Design review of a minibinder against a GntR family regulator

The target was a DNA-binding GntR family transcriptional regulator from Actinomycetes. Its site spanned several helices and adjoining loops, mixing charged residues with hydrophobic patches.

Target sequence: MAKADTSQADTSRRKTSKGEPAAGERAQRTRGKRSLPDQVAAHVRELIMSGQLRFPEFVRLDQVAGDLGISVTPVREGLLTLRAEGLLQLEPRRGFMVAPLSGDDVRDLFWVQAQLEGELAARATPRLSDDDLATLDELQRGLAGALADGRLDEIEDLNHRFHHLLAMAGRSPKLTWFLGQAVKHTPSRYYETIDGWVQASVDDHYPILEALHARDPEAARIAMQEHIRHAGELLGRHVDRRPEE

Starting binder, 69 residues: MDEFEEEFLELFEELLDDGKSADEIYDILKEFAKENGKSSSEFMRALRYAVDMNGDDDELYFLASFMIR

Backbone model:
């Protein structure tokens, strides 16, 4: 059962928490916390991206309010944010419906990601130290070994570390911010259902590494773009065969 | 939200309040999920949710960008 102890008031914690930072740090932390409508948007977005809420289902405001322990007013405000982002559609007199996501929408989302990740890889290329390259080589060897042994959890961790190192070496907060926005619209559930997804992802790293070792930023851009485009086509084809219900 | 996801989010918020780095948060929460018998995909979904609930900075974004590609 979800925690129903709403009688324990959050306000008492805010006033008396041990371990709170000094007054200045506390004010900064307090200002960094998302508003209730933004928390609603995050909650419902995850329901959509995980597949728990799908086109053509409608968002149940009372259920969302209950899930978060809040009133329905901030729920509606958060849903308007998701409508503005294109994740929900407002149907007159029926409420908020999950927006459909076509295979072409998926291809477009990955096209955006490909441009951003390609540029980050290009910028990273002259900035990677020899130690960074050795680390990427080790990550790739681990990926290949984990793939051969069917160790999916290890593949996910190593793949994250590979892409994270590259993207951060590109040193562009704005490009990484936009990449994050595009990823927020990308369904998270599909890699488990697409045969060959993991194999293709690991295999596509080799052209990227080749370009990085050659210190060729344009080759790195192209290799990364093709890697991300390839993922987008695999997912796009999957969506084409199983249209969003 | 199930009990694991609630506990995960609470731990994430505690680690943020303690000033842990993005890498430290990732490692601690991955072990927490493993100790609770959760798959990597369950871990990644919980992490993405926690990041979305708590901020948009670029380091937290990369905690959530774990799709195999």
């Amino acid at each position: 059962m979800a925690k129903a102890d709403t009688s324990q008031a959050d306000t008492s914690r805010r006033k008396t928490s041990k371990g709170e930072p000094a007054a200045g740090e506390r004010a900064q932390r307090t200002r960094g916390k998302r508003s209730l409508p933004d928390q609603v948007a995050a909650h419902v977005r995850e329901l959509i991206m995980s597949g728990q809420l799908r086109f053509p289902e409608f968002v149940r405001l009372d259920q969302v309010a209950g899930d978060l322990g809040i009133s329905v007013t901030p729920v509606r405000e958060g849903l308007l944010t998701l409508r503005a982002e294109g994740l929900l559609q407002l149907e007159p007199r029926r409420g908020f419906m999950v927006a459909p996501l076509s295979g072409d929408d998926v291809r477009d989302l990955f096209w955006v990601q490909a441009q951003l990740e390609g540029e980050l890889a290009a910028r990273a290329t002259p900035r990677l130290s020899d130690d960074d390259l050795a680390t990427l080589d080790e990550l790739q060897r681990g990926l290949a070994g984990a793939l051969a042994d069917g160790r999916l959890d290890e593949i996910e961790d190593l793949n994250h570390r590979f892409h994270h190192l590259l993207a951060m070496a590109g040193r562009s907060p704005k490009l990484t911010w936009f990449l994050g926005q595009a990823v927020k619209h990308t369904p998270s559930r599909y890699y488990e259902t697409i045969d060959g997804w993991v194999q293709a992802s690991v295999d596509d790293h080799y052209p990227i590494l080749e370009a990085l070792h050659a210190r060729d930023p344009e080759a790195a851009r192209i290799a990364m773009q093709e890697h991300i485009r390839h993922a987008g086509e695999l997912l796009g084809r999957h969506v084409d065969r199983r249209p969003e219900e | 939200m199930d009990e694991f996801e609630e506990e995960f989010l609470e731990l994430f918020e505690e680690l943020l309040d303690d000033g842990k780095s993005a890498d430290e948060i990732y490692d601690i929460l991955k072990e927490f999920a493993k100790e609770n018998g959760k798959s990597s995909s369950e871990f990644m979904r919980a992490l993405r949710y926690a990041v979305d609930m708590n901020g948009d900075d670029d380091e937290l974004y990369f905690l959530a960008s774990f799709m195999i590609r």

Nothing here was measured; every structure and outcome was predicted. Each round mutated the parent sequence, meaning the best binder so far.

Round 1. The mutations were E to V at position 6, Y to F at 49, D to M at 52 and R to E at 69. E6 had no steady contact, Y49 lay against target A42 and H43, D52 formed salt bridges with target R45 and K184, and R69 paired with target E117. With these changes, predicted affinity fell sharply, and no reliable pose emerged. Lost salt bridges were a plausible cause, though no mutation was tested alone.

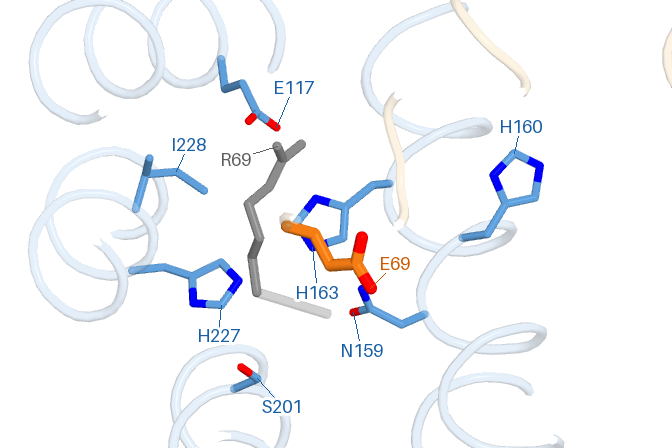
R to E at position 69, overlaid on the parent pose near target E117 and H227, with the old side chain gray, the new orange and target residues blue. Throughout, dashed lines are the polar contacts of just the one model drawn; the text counts only contacts that most of the models share.

Round 2. V to F at position 51 replaced a helix 3 residue lacking steady contacts. Predicted engagement improved, and the mutation was kept. F51 grazed target K184, and the pose shifted, bringing binder M44 to target H160 and binder S65 to target H164. The benefit may have come from this repositioning.

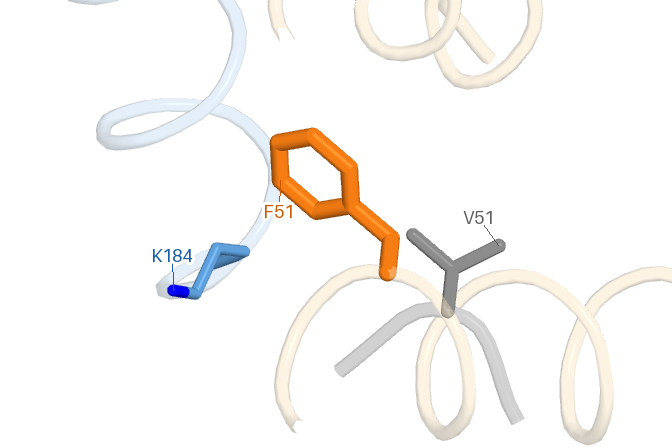
V to F at position 51, beside target K184.

Round 3. A to G at position 64 removed a helix 4 methyl that brushed target T176 and G180. This loosened the modelled grip. G64 grazed target V183, and the shifted binder lost hydrogen bonds to target S188 and H164. Glycine may have made the helix less stable.

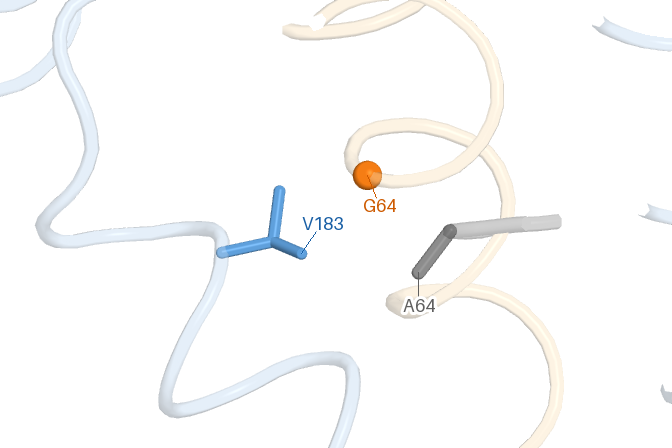
A to G at position 64, near target V183, with the parent overlaid on the new pose.

Round 4. The mutations were N to V at position 54, D to E at 57, M to Y at 67 and I to F at 68. N54 and D57 lacked steady contacts, M67 grazed target H160 and V183, and I68 nestled against target E117, H163 and L179. The parent sequence was predicted to be much the better binder. The variant could not be placed reliably, perhaps because two aromatic rings crowded the site around the binder's tail.

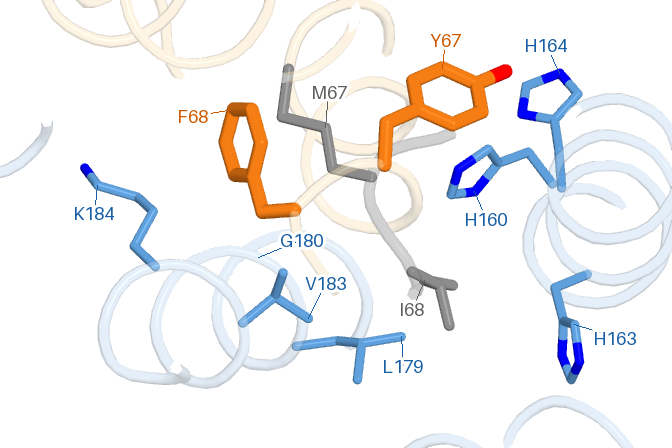
I to F at position 68 and M to Y at 67, overlaid on the parent pose near target H160, H163 and L179.

Round 5. The mutations were D to G at position 17, M to Q at 44, F to Y at 62 and I to Q at 68. The first three had touched target R29, H160 and M168, respectively, and I68 sat by target H163 and L179. Predicted affinity slipped. Y62 added target A167 and L179, but Q44 left target H160 and Q68 moved to target S188 and Y191. Glutamine probably replaced hydrophobic packing poorly.

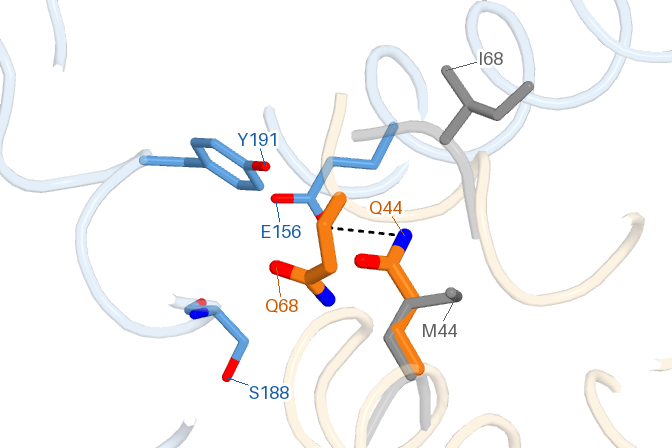
I to Q at position 68 and M to Q at 44, near target E156, S188 and Y191 in the new pose.

Round 6. The mutations were K to L at position 30, S to Q at 41, D to E at 58 and S to T at 65. K30 lay against target D157, S41 grazed target E156 and E192, D58 had no steady partner, and S65 hydrogen-bonded to target H164. Computed engagement improved, and all four were kept. The longer E58 reached a salt bridge with target K174, while T65 retained the hydrogen bond and added packing against target A167, M168 and T176. Either helix 4 change could have helped, but neither was isolated here.

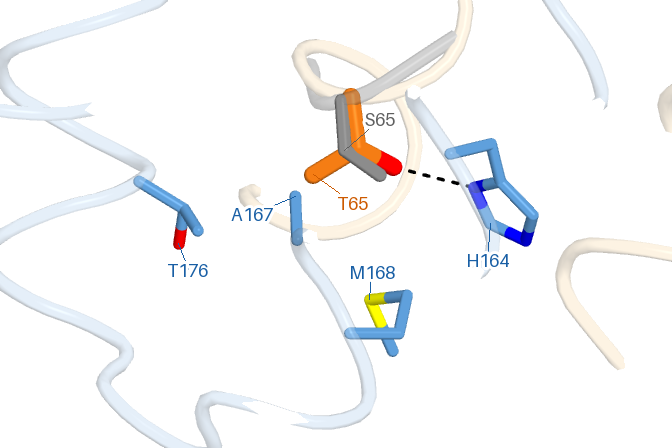
S to T at position 65, with target H164, A167, M168 and T176.

Round 7. The mutations were E to D at position 7, D to T at 17, R to S at 48 and I to R at 68. E7 lacked steady contacts, D17 touched target R29, R48 engaged target E46 and S188, and I68 rested against target E117, H163 and L179. The set greatly loosened the predicted grip, leaving no dependable pose. Losing the salt bridge to target E46 and putting a charge in isoleucine's place were both plausible costs.

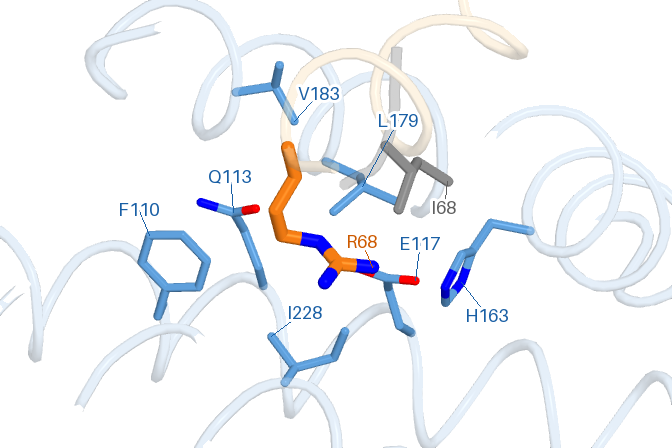
I to R at position 68, overlaid on the parent pose near target E117, H163 and L179.

Round 8. D to E at position 57 lengthened a loop residue with no steady contact. The parent sequence remained the better predicted binder. E57 found no partner, although binder R45 gained a salt bridge to target E46. The contacts did not explain the decline.

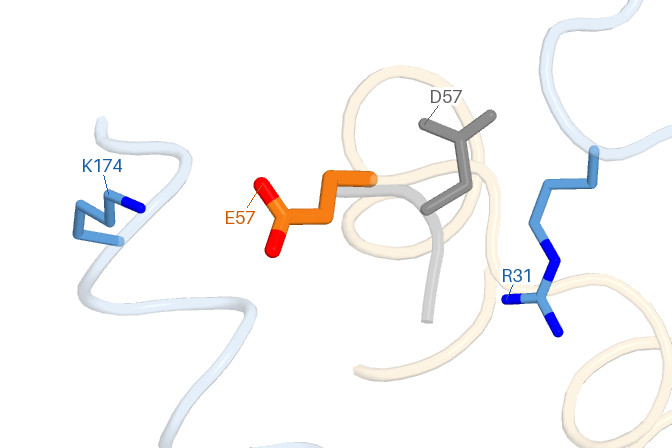
D to E at position 57, with target R31 and K174.

Round 9. D to N at position 17 neutralized a helix 1 residue resting on target R29. Predicted affinity dropped. N17 held no steady contact, and the pose shifted. Because the size barely changed, the negative charge likely mattered beside this basic stretch of the target.

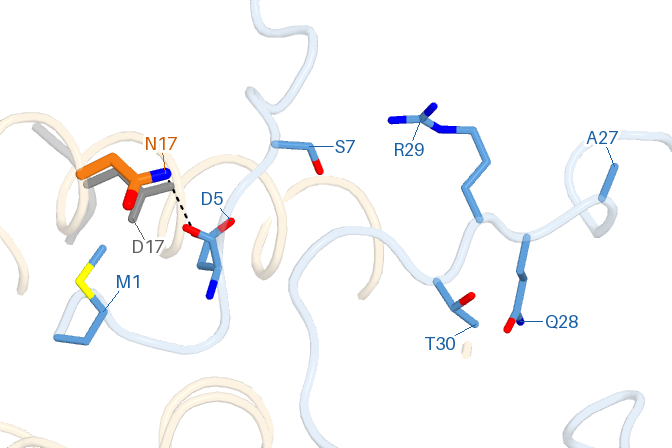
D to N at position 17, near target Q28, R29 and T30.

Round 10. D to Q at position 56 altered a loop residue without a steady partner. Modelled engagement was reduced. Q56 also made no lasting contact, and the pose moved. The contacts offered no clear explanation.

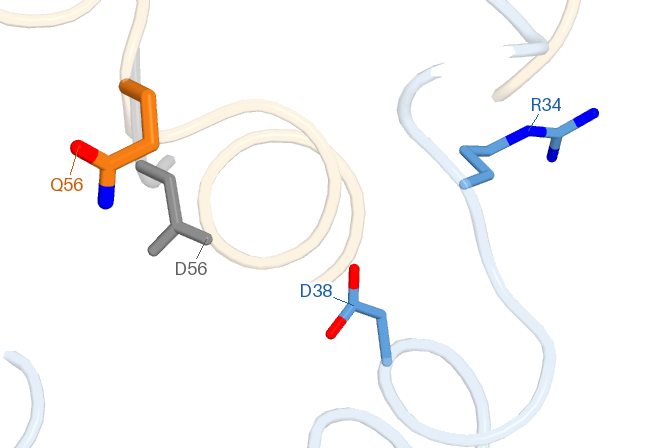
D to Q at position 56, with target R34 and D38.

Round 11. The mutations were E to A at position 6, R to Q at 45, F to N at 66 and I to N at 68. E6 grazed target A2, binder R45 touched target E46, F66 engaged target H160 and H164, and I68 lay against target E117, H163 and L179. Together they weakened the predicted grip. N66 only brushed target H160, N68 retained only target E117, and binder T65 lost target H164. Small polar residues probably undid the packing near the binder's C-terminus.

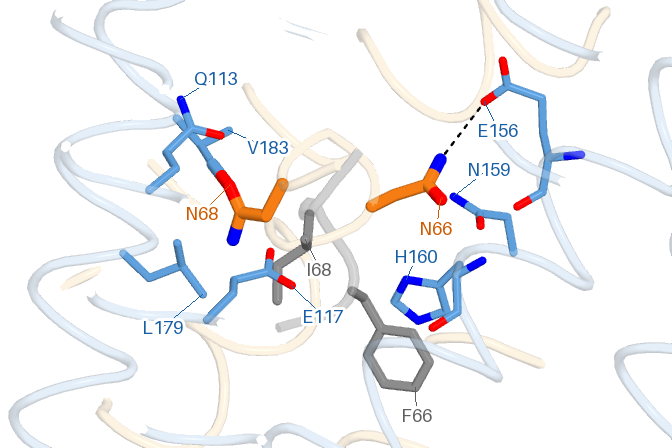
I to N at position 68 and F to N at 66, with target E117, H160 and L179.

Round 12. The mutations were E to Q at position 13, L to V at 16, S to N at 39 and R to Q at 69. E13 had no steady contact, L16 grazed target R31, S39 grazed target D153, and R69 touched target S188 and Y191. The variant was predicted to outperform the parent sequence and replaced it. V16 settled against target R31, Q69 met target W197, and binder S40 gained a backbone hydrogen bond to target D153. Credit could not be assigned to any one mutation.

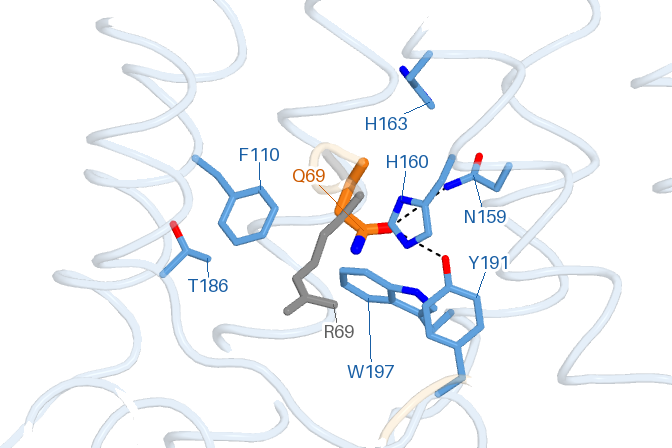
R to Q at position 69, with target F110, Y191 and W197.

Round 13. The mutations were S to H at position 40, Q to I at 41, Y to H at 49 and E to M at 58. S40 hydrogen-bonded to target D153 and E156, Q41 also bonded to that glutamate, Y49 covered target A42, H43 and E46, and E58 paired with target K174. Predicted affinity fell steeply. H40 and I41 stayed in contact without those side-chain hydrogen bonds, H49 made only glancing contact, and M58 lost the salt bridge. Any of these losses could have contributed.

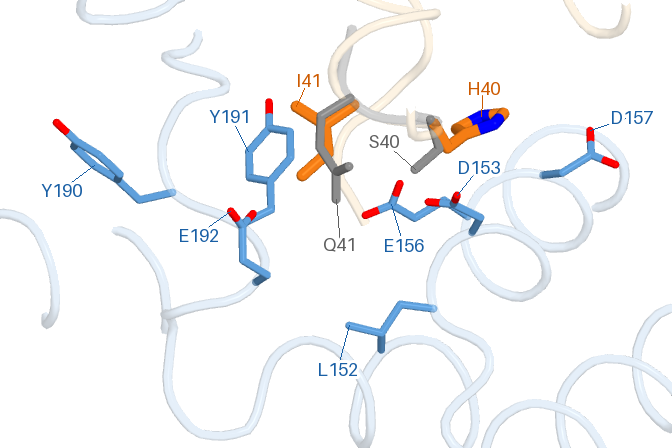
S to H at position 40 and Q to I at 41, with target D153, E156 and Y191.

Round 14. The mutations were E to V at position 10, D to Y at 17, Y to K at 26 and Y to W at 61. E10 lacked steady contacts, D17 now paired with target R31, Y26 engaged target D157 and R161, and Y61 lay against target M168, P173, T176 and W177. Computed engagement was greatly reduced, with no trustworthy pose. Lost charge pairing, repulsion from target R161 or crowding by tryptophan might have been responsible.

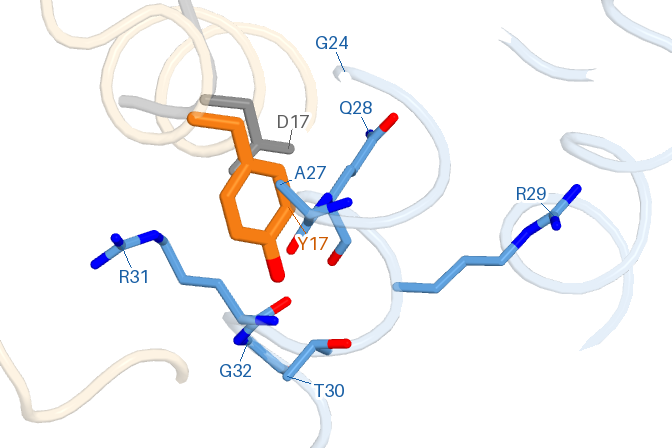
D to Y at position 17, overlaid on the parent pose near target R29 and R31.

Round 15. E to A at position 58 removed a side chain that paired with target K174 and leaned on target W177. This alone greatly loosened the modelled grip. A58 touched target P173 instead, and the shifted binder lost packing on target Y190 and G180. As with methionine, the salt bridge was gone, suggesting that it helped anchor helix 4.

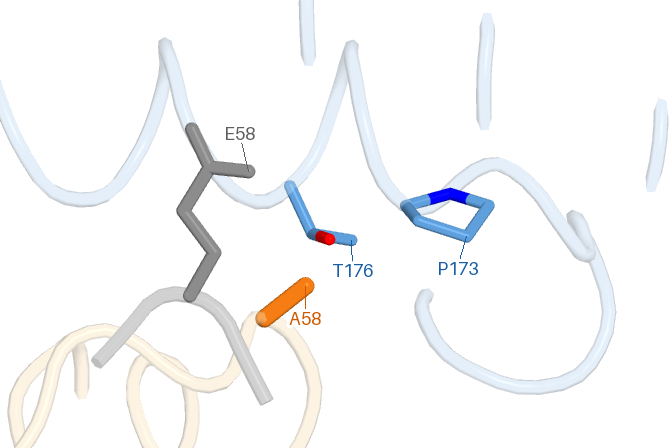
E to A at position 58, near target P173 and T176 in the new pose.

Round 16. E to F at position 3 changed a helix 1 residue with no steady contact. The variant roughly matched the parent sequence in predicted binding and was not kept. F3 found no partner either, probably because it lay outside the interface.

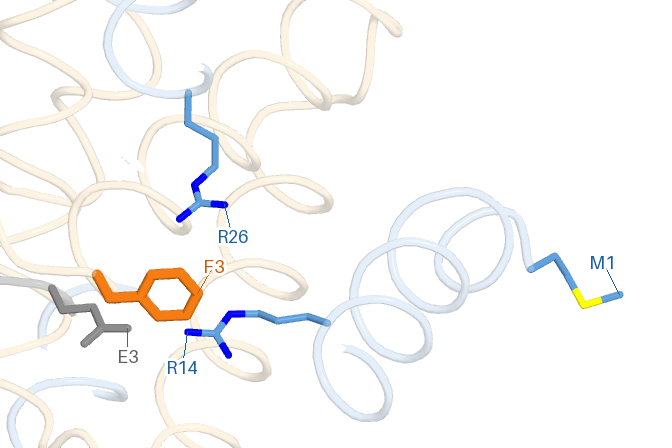
E to F at position 3, with target M1, R14 and R26.

Round 17. The mutations were E to I at position 6, Q to D at 41, R to F at 45 and R to Y at 48. E6 had no steady partner, Q41 hydrogen-bonded to target E156, and both arginines contacted target E46, with R48 also bonding to the backbone of target V183 and T186. Predicted affinity plunged, and the pose was uncertain. Removing two positive charges and adding a negative one likely suited these target glutamates poorly.

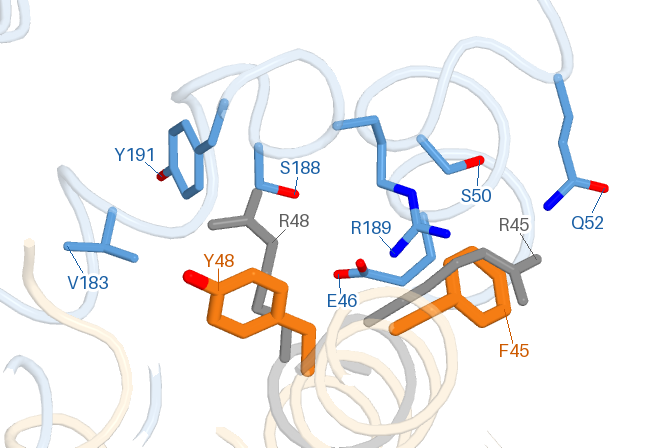
R to Y at position 48 and R to F at 45, overlaid on the parent pose near target E46, S50 and V183.

Round 18. Y to A at position 61 removed a helix 4 ring lying against target M168, P173, T176 and W177. Predicted engagement improved, and the mutation was kept. A61 retained target T176 and W177 as the pose shifted, while binder F62 reached target P173 and binder D23 settled against target H164. The smaller residue may have let the helix seat better.

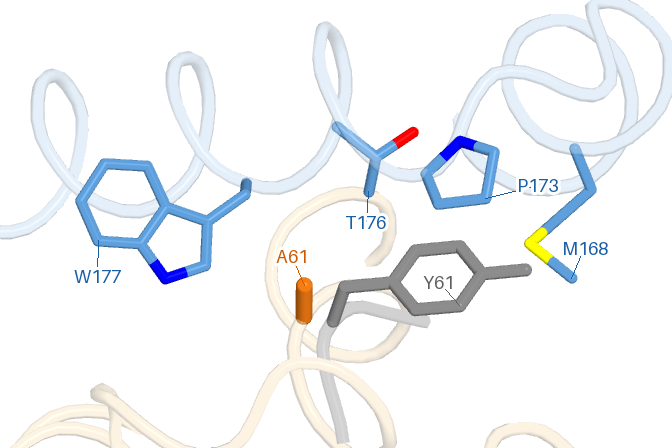
Y to A at position 61, with target M168, P173, T176 and W177.

The best design carried the mutations of rounds 2, 6, 12 and 18. It was predicted to bind far better than the start, with a confidently modelled interface.

Final sequence: MDEFEEEFLELFQELVDDGKSADEIYDILLEFAKENGKNSQEFMRALRYAFDMNGDDEELAFLATFMIQ

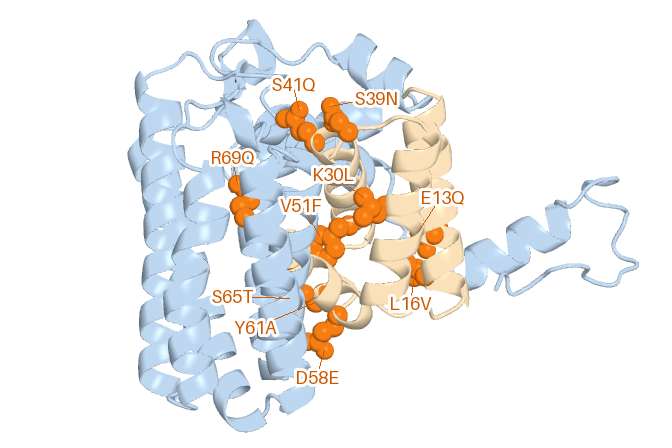
The final complex, with the target pale blue, the binder pale orange and side chains differing from the start as orange spheres.

The predictions favored an interface carried by binder helices 3 and 4 and the tail. Single mutations supported an aromatic F51 by target G180 and K184, an acidic E58 facing target K174, and a small A61 against target T176 and W177. They also favored alanine over glycine at binder position 64, and keeping aspartate at 17, 56 and 57.

Contacts and grouped mutations gave weaker support elsewhere. They favored hydrogen-bonding S40 and Q41 near target D153 and E156, basic R48 at target E46, acidic D52 at target R45 and K184, and the T65 hydroxyl at target H164. Packing appeared to suit M44 and F66 by target H160, Y49 by target A42 and H43, and I68 by target H163 and L179. The predictions argued against stripping the salt bridges or putting polar, charged or aromatic residues at binder position 68, although that position was never changed alone.